The target was a cysteine methyltransferase from Flavobacteriales.

Target sequence: MIIPIVQTKSEIANSIKKDLILEVELNGKMKFDQILDIINQKMGICYRLLNANVEYIDGNNFGSFQLRIYATHEESQQVEFFLNKNKLLNTTVEYTCRKYS

Starting minibinder sequence: NFSSNESDEEAFDDLLFAPFRKIRGEFSEEEIEDLRRRADRIFDSPEFFRDPEFRESRRLTLGFIAFLYEEARDPGLRRLLAYIYRRIEENQ

Structure prediction before any mutation:
């Protein structure tokens, strides 16, 4: 049985913030502004809005948006839980800036 | 206003998000007791467990609480998260 002493490396890595690209599809129930406020105000996560194609139909939000968030693993799991609980389809990938070569 | 169910859902979300900011940190007995009282207030409402949206997300919520339990270092917080998990698990 492996002893959990190895947790020290995992704990350090989990506390390191990374740049992540979060894509979200709106489902007509939650407002776009509300989602952003919850991420920033309740979770304390810094973001930059990269792209948004949002349309208001009868007061409901449809479309999609992309955020660049600066988050630890724990913070990204919190965001994922929140979005999944509210049935907002989402994907998260690490932000990579690569040059063409 | 129909917001009593929405208020309970917001209070439960806040309960799970509150310890998150220092999930690996230490919690005073006072902080744990406050979180416990907030949890009890929510769980003493039979409407909370009947809410279709909660019932639909119940398994996801239990998984997230288990994640928080694994990340938590404070013994009091771990006991609180285990308590919350059991209260939800007992109410199908």
């Amino acid at each position: 049985m492996i002893i959990p002493i190895v947790q020290t490396k995992s704990e350090i890595a989990n506390s390191i913030k990374k740049d992540l690209i979060l894509e979200v599809e709106l489902n007509g129930k939650m407002k776009f502004d509300q989602i952003l406020d919850i991420i920033n105000q309740k979770m304390g996560i810094c973001y930059r809005l990269l792209n948004a194609n949002v349309e208001y139909i009868d007061g409901n939000n449809f479309g999609s948006f992309q955020l660049r968030i600066y988050a630890t693993h724990e913070e990204s799991q919190q965001v994922e839980f929140f979005l999944n609980k509210n049935k907002l389809l989402n994907t998260t990938v690490e932000y990579t800036c690569r040059k063409y070569s | 206003n129909f917001s009593s169910n929405e208020s309970d859902e917001e209070a439960f979300d806040d309960l799970l998000f509150a310890p998150f900011r220092k999930i690996r940190g230490e919690f005073s007995e006072e902080e744990i007791e406050d979180l416990r009282r907030r949890a009890d207030r929510i769980f003493d409402s039979p409407e909370f467990f009947r809410d279709p949206e909660f019932r639909e997300s119940r398994r996801l919520t239990l998984g997230f609480i288990a994640f928080l339990y694994e990340e938590a270092r404070d013994p009091g917080l771990r006991r609180l998260l285990a308590y919350i998990y059991r209260r939800i698990e007992e109410n199908q």

All structures and changes in binding described here were computed, and none was checked by experiment.

Introducing F67I into the starting binder lowered its predicted affinity for the target. Phe67, on binder helix 3, had rested against the target's Glu74 and Gln77, whereas the isoleucine variant could not be placed reliably. A flat ring probably covered the carbon stems of these polar side chains better than a shorter, branched group could. The starting design remained the parent, meaning the best design so far, from which the next variant was made.

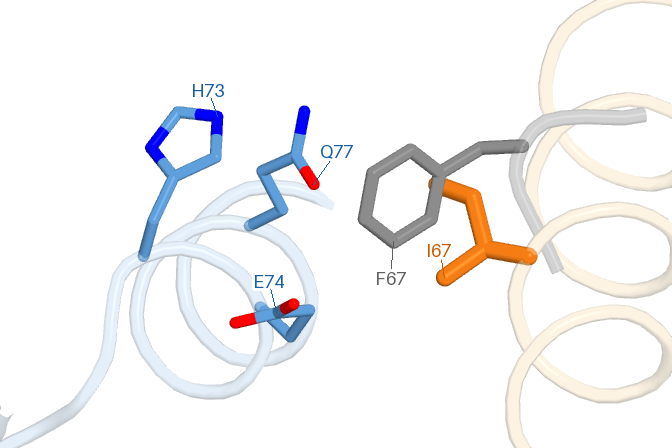
F67I is shown with the old side chain in gray, the new one in orange, and target residues His73, Glu74 and Gln77 in blue. Dashes in these pictures mark polar contacts in a single prediction; the text goes by what most predictions agree on, which may be fewer bonds.

Versus the parent, F20A was predicted to bind better. Phe20, on binder helix 1, had lain against the target's Glu74, Glu75 and Gln78, while alanine only grazed Gln78. Elsewhere, binder Arg21 gained contact with target Met43, and binder Phe67 with target His73. The bulky ring may have suited this polar patch poorly and kept its neighbors from settling onto the surface. F20A was carried forward.

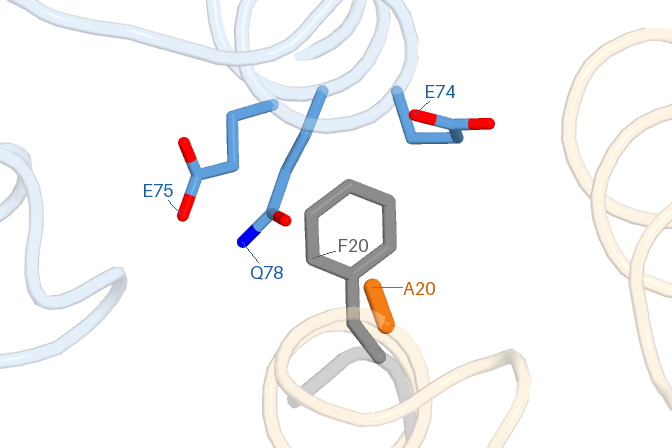
F20A is shown beside target residues Glu74, Glu75 and Gln78.

Swapped into the parent together, D14E and E56W severely impaired predicted binding. Asp14 on binder helix 1 had formed a salt bridge with target Lys42, as had Glu56 on helix 3 with target Lys87. The variant gave no trustworthy bound structure. Tryptophan removed a complementary charge, and the longer glutamate may have misplaced another, but their effects could not be separated. Neither was kept.

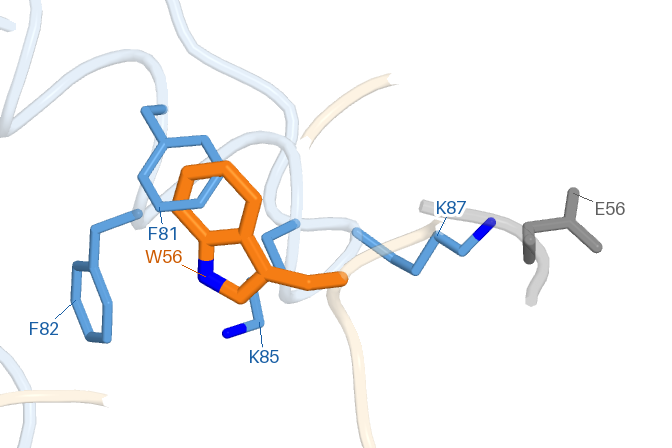
E56W is shown near target Phe81, Phe82, Lys85 and Lys87, with the variant laid onto the parent's pose.

The predicted affinity of the variant with F64Y and E71S came out ahead of the parent's. On binder helix 3, Tyr64 preserved the contacts that phenylalanine had made with target Gln78 and Phe81. Further along that helix, Glu71 had pressed against the target's negatively charged Glu74, which the small, neutral serine hardly reached. Relief of charge repulsion was a plausible explanation, although the new tyrosine hydroxyl could also have mattered. Both mutations entered the parent.

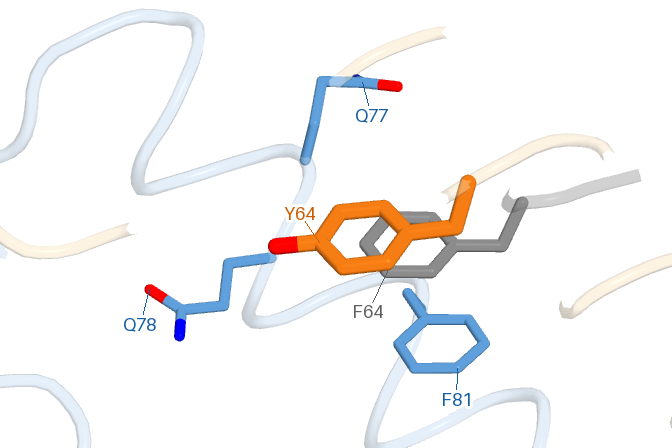
F64Y is shown with target residues Gln77, Gln78 and Phe81.

Introducing L16M and I23T reduced the binder's computed affinity. On helix 1, Met16 still met target Phe81, as leucine had. In the following loop, however, Thr23 did not maintain the contact of Ile23 with target Glu74. Binder Arg24 also lost its salt bridge to Glu74, and binder Arg21 its hydrogen bond to the backbone of target Gln41. This suggested a shift around the loop, though either mutation could have contributed. The pair was dropped.

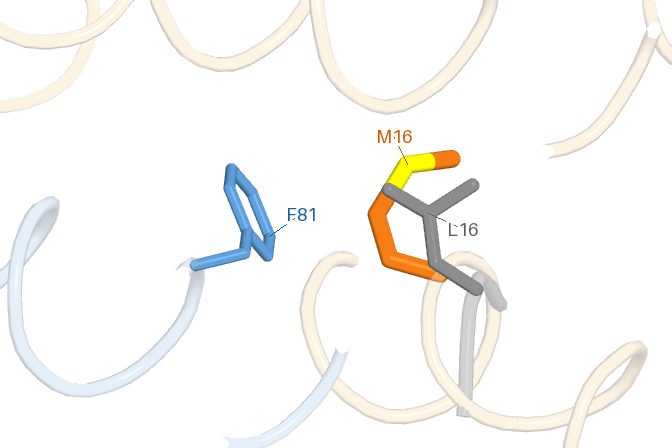
L16M is shown next to target Phe81.

Compared with the parent, a variant carrying L60E and R73Q was predicted to bind far worse. Leu60, on binder helix 3, had nestled against target Phe81, Asn84 and Lys85. Glutamate still touched Phe81 and Asn84 and hydrogen-bonded to the latter, but lost Lys85. In a binder loop, replacing Arg73 with glutamine reduced a salt bridge with target Glu11 to a glancing contact. Binder Leu16 and Phe17 also parted from target Phe81 and Phe82, respectively, while binder Glu10 reached target Lys42. The gains apparently did not repay the lost hydrophobic contact and charge pairing, and the parent stood.

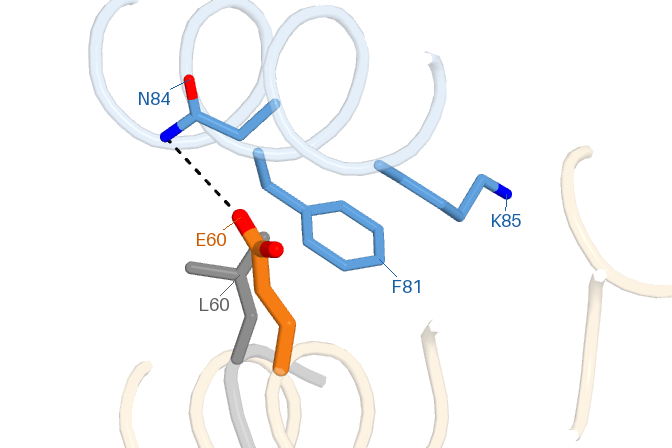
L60E is shown among target residues Phe81, Asn84 and Lys85.

Placed in the parent, L60N and F67I greatly weakened modelled binding, and no dependable complex emerged. Both altered binder helix 3, where Leu60 had met target Phe81, Asn84 and Lys85, and Phe67 had met target His73, Glu74 and Gln77. F67I had already been unfavorable in the starting design, and exchanging leucine for polar asparagine plausibly added to the cost. Both were discarded.

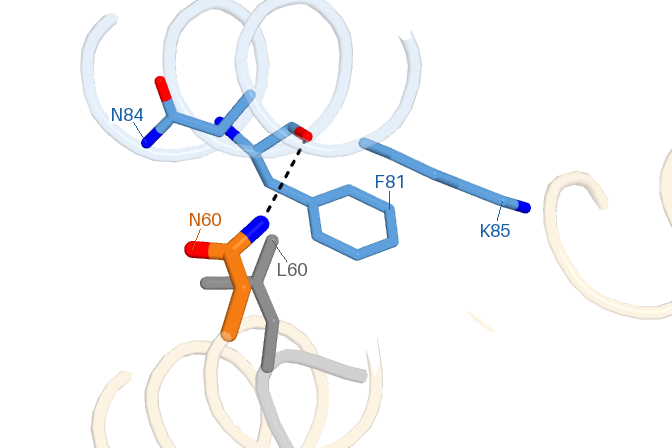
L60N is shown with target Phe81, Asn84 and Lys85.

The computed affinity of the Y85L variant came out about even with the parent's. Neither tyrosine nor leucine at this site on binder helix 4 made lasting contact with the target, which was consistent with the lack of effect. The parent kept its tyrosine.

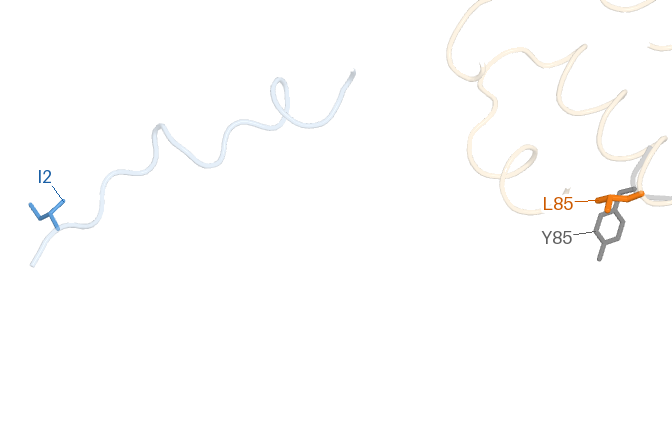
Y85L is shown with target Ile2.

Introducing L60E alone sharply lowered predicted affinity. Where binder Leu60 had touched target Phe81, Asn84 and Lys85, glutamate retained only Asn84, to which it formed a hydrogen bond. This mutation was therefore enough for a large loss without R73Q. A charged group is costly to remove from water, and the hydrogen bond probably could not replace leucine's fit against the aromatic ring. The mutation was rejected.

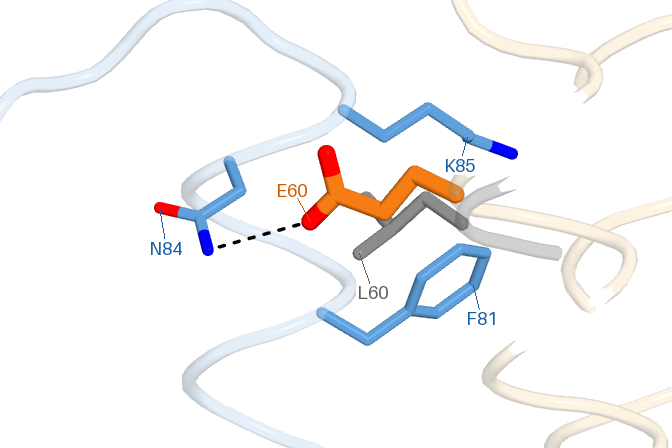
L60E is shown beside target residues Phe81, Asn84 and Lys85.

Versus the parent, the combination of L60F and R73M was expected to bind much more weakly. Of leucine's partners, binder Phe60 kept only target Asn84. Binder Met73 touched target Ile5 in place of arginine's salt bridge to target Glu11. Binder Phe17 also lost target Phe82, and binder Thr61 lost target Phe81. Position 60 seemed to need a particular shape as well as hydrophobicity, although the missing salt bridge clouded that inference. Neither mutation was retained.

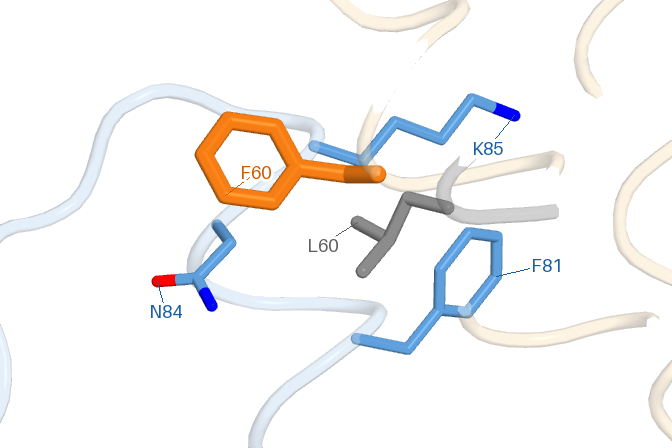
L60F is shown among target Phe81, Asn84 and Lys85.

Swapped into the parent, F17H and R21I strongly impaired predicted binding and left the bound arrangement uncertain. On binder helix 1, Phe17 had fitted against target Lys42, Met43, Gln78 and Phe82, while Arg21 had hydrogen-bonded to the backbone of target Gln41 and Lys42. Histidine is smaller and more polar than phenylalanine, and an isoleucine side chain cannot donate hydrogen bonds, so either could have been responsible. The parent was unchanged.

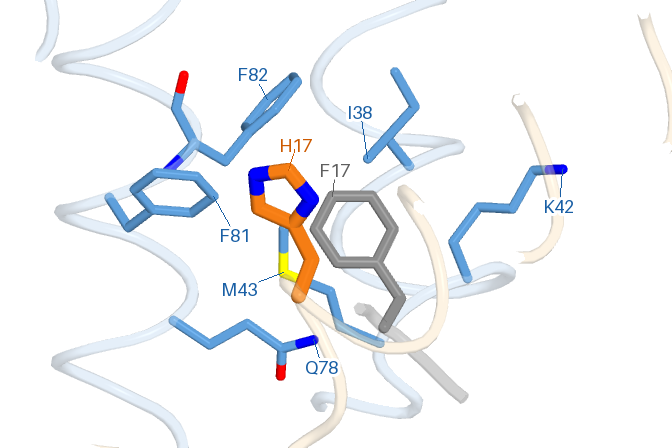
F17H is shown near target Ile38, Lys42, Met43, Gln78, Phe81 and Phe82, with the variant laid onto the parent's pose.

The modelled affinity of the E33R variant was roughly level with the parent's. Position 33, on binder helix 2, had no persistent target partner before or after, so even a charge reversal apparently mattered little. It was not carried forward.

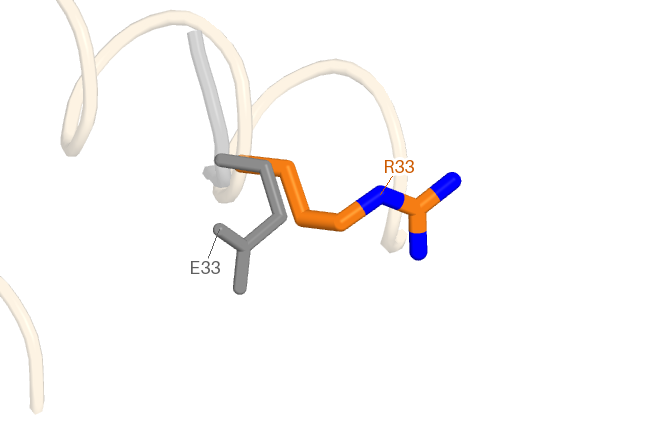
E33R is shown with no target residue close enough to draw.

Introducing E6Q and T61I raised the binder's predicted affinity. Position 6, in the loop before helix 1, made no stable target contact in either form. On helix 3, Thr61 had touched target Phe81, and isoleucine kept that contact while extending to target Lys85. Binder Glu9 also gained a salt bridge to Lys85. Isoleucine is branched like threonine but offers more nonpolar surface, which plausibly suited the ring and the lysine's carbon chain. A contribution from E6Q could not be excluded, and both mutations joined the parent.

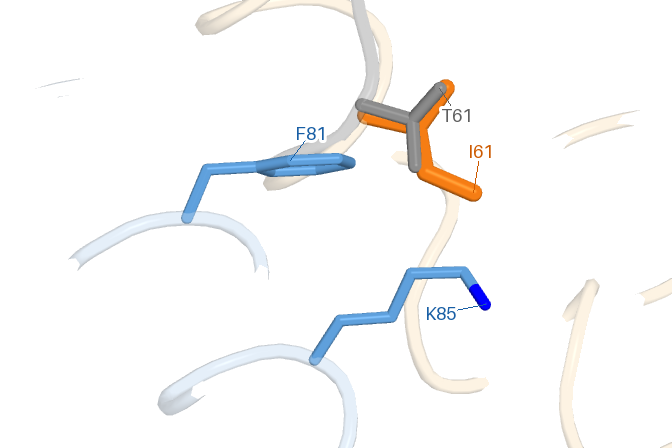
T61I is shown with target residues Phe81 and Lys85.

Relative to the parent, A82E was predicted to bind about equally well. This site on binder helix 4 did not steadily engage the target as alanine or as glutamate, and the added charge seemed to be tolerated. The parent kept alanine.

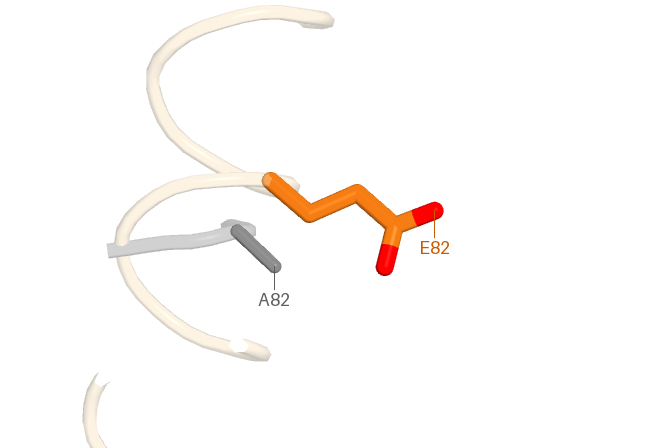
A82E is shown without target residues, as none lay near enough.

Placed together in the parent, F43L and E53Q greatly reduced computed binding, and the variant had no reliable position on the target. Neither Phe43 on binder helix 2 nor Glu53 on helix 3 had held a target contact, so the contacts did not explain the loss. A disturbance of the binder's own fold was one possibility. Both were dropped.

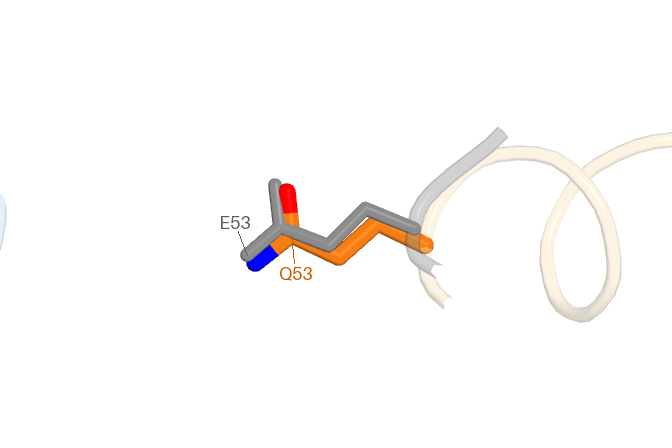
E53Q is shown with the variant laid onto the parent's pose and no target residue close enough to draw.

The predicted affinity of the E10G variant fell behind the parent's. Neither residue at this position on binder helix 1 touched the target consistently. Glycine tends to destabilize helices, so it may have loosened the segment carrying Asp13, Asp14 and Phe17. The parent retained Glu10.

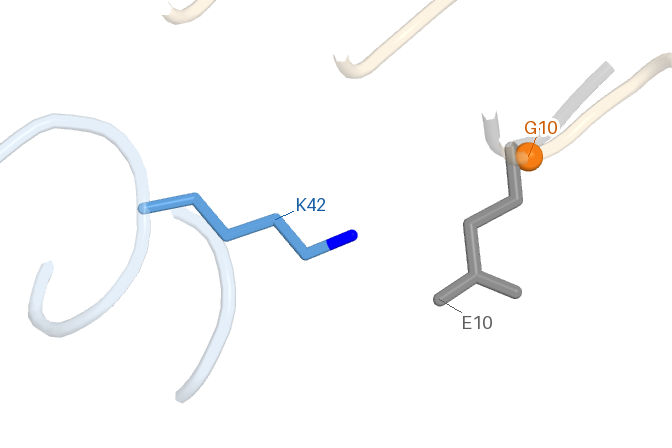
E10G is shown with target Lys42.

Introducing I42V lowered modelled affinity by a wide margin, and no credible bound structure was obtained. Ile42, on binder helix 2, had made no lasting target contact, leaving the result without a direct explanation at the interface. Valine is one carbon smaller and might have left a gap within the binder. It was not adopted.

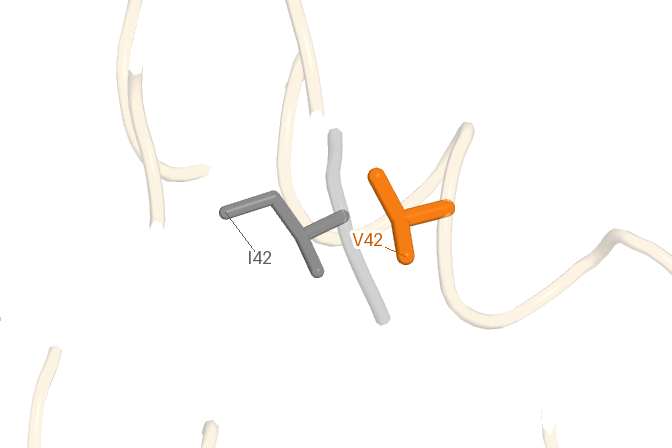
I42V is shown with no target residue within drawing range.

Versus the parent, the variant with N5G and F49Y was predicted to bind worse. Both sites lay in binder loops, without sustained target contact before or after. Elsewhere, binder Ile61 lost its contact with target Lys85, which binder Phe12 now touched. This suggested an indirect rearrangement that could not be assigned to either mutation, and neither was kept.

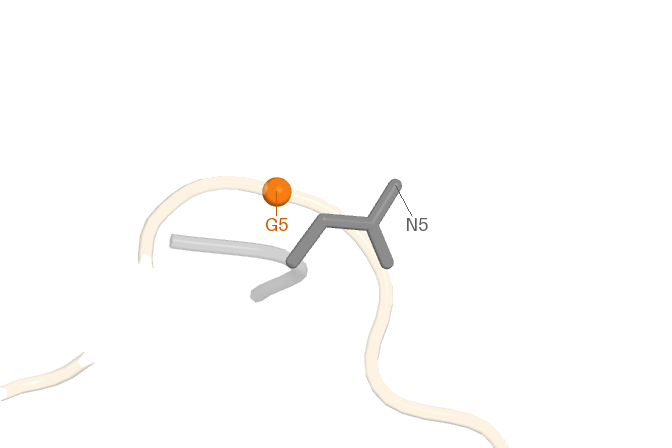
N5G is shown with no target residue near enough to include.

The best design overall carried E6Q, F20A, T61I, F64Y and E71S. It was predicted to bind far better than the starting design, and its interface was modelled with confidence.

Final sequence: NFSSNQSDEEAFDDLLFAPARKIRGEFSEEEIEDLRRRADRIFDSPEFFRDPEFRESRRLILGYIAFLYESARDPGLRRLLAYIYRRIEENQ

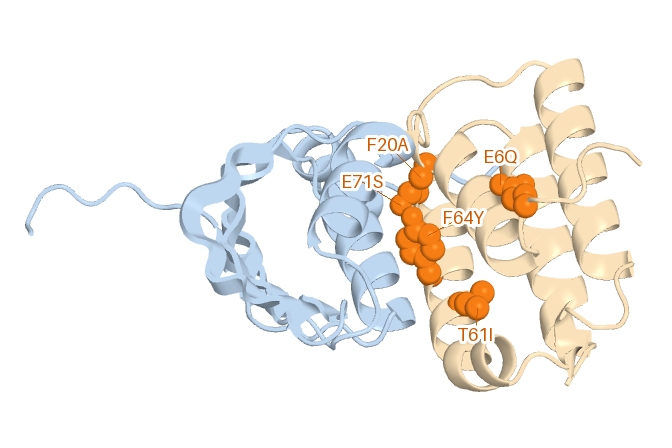
The whole final complex is shown with the target in pale blue, the binder in pale orange, and the side chains changed from the start as orange spheres.

Taken together, the predictions favored a binder that used helices 1 and 3 to surround target Phe81 with nonpolar or aromatic side chains: Leu16, Leu60, Ile61 and Tyr64. Binder rings extended this surface, with Phe17 against target Ile38, Lys42, Met43 and Gln78, and Phe67 against target His73, Glu74 and Gln77. Acidic binder residues met the target's lysines, pairing Glu9 and Asp13 with Lys85, Asp14 with Lys42, and Glu56 with Lys87. Binder Arg21 donated hydrogen bonds to the target backbone at Gln41 and Lys42, while binder Ile23 and Arg24 offered target Glu74 a nonpolar contact and an opposite charge.

Near target Glu74, the predictions favored a small residue over a bulky ring at binder position 20 and, less certainly, a small neutral residue over an acid at position 71. They argued against replacing binder Leu60, most clearly with glutamate, and against exchanging the ring of Phe67 for isoleucine. They also disfavored glycine at binder position 10 and a shortened Ile42, suggesting that residues supporting the binder's fold needed as much care as those touching the target.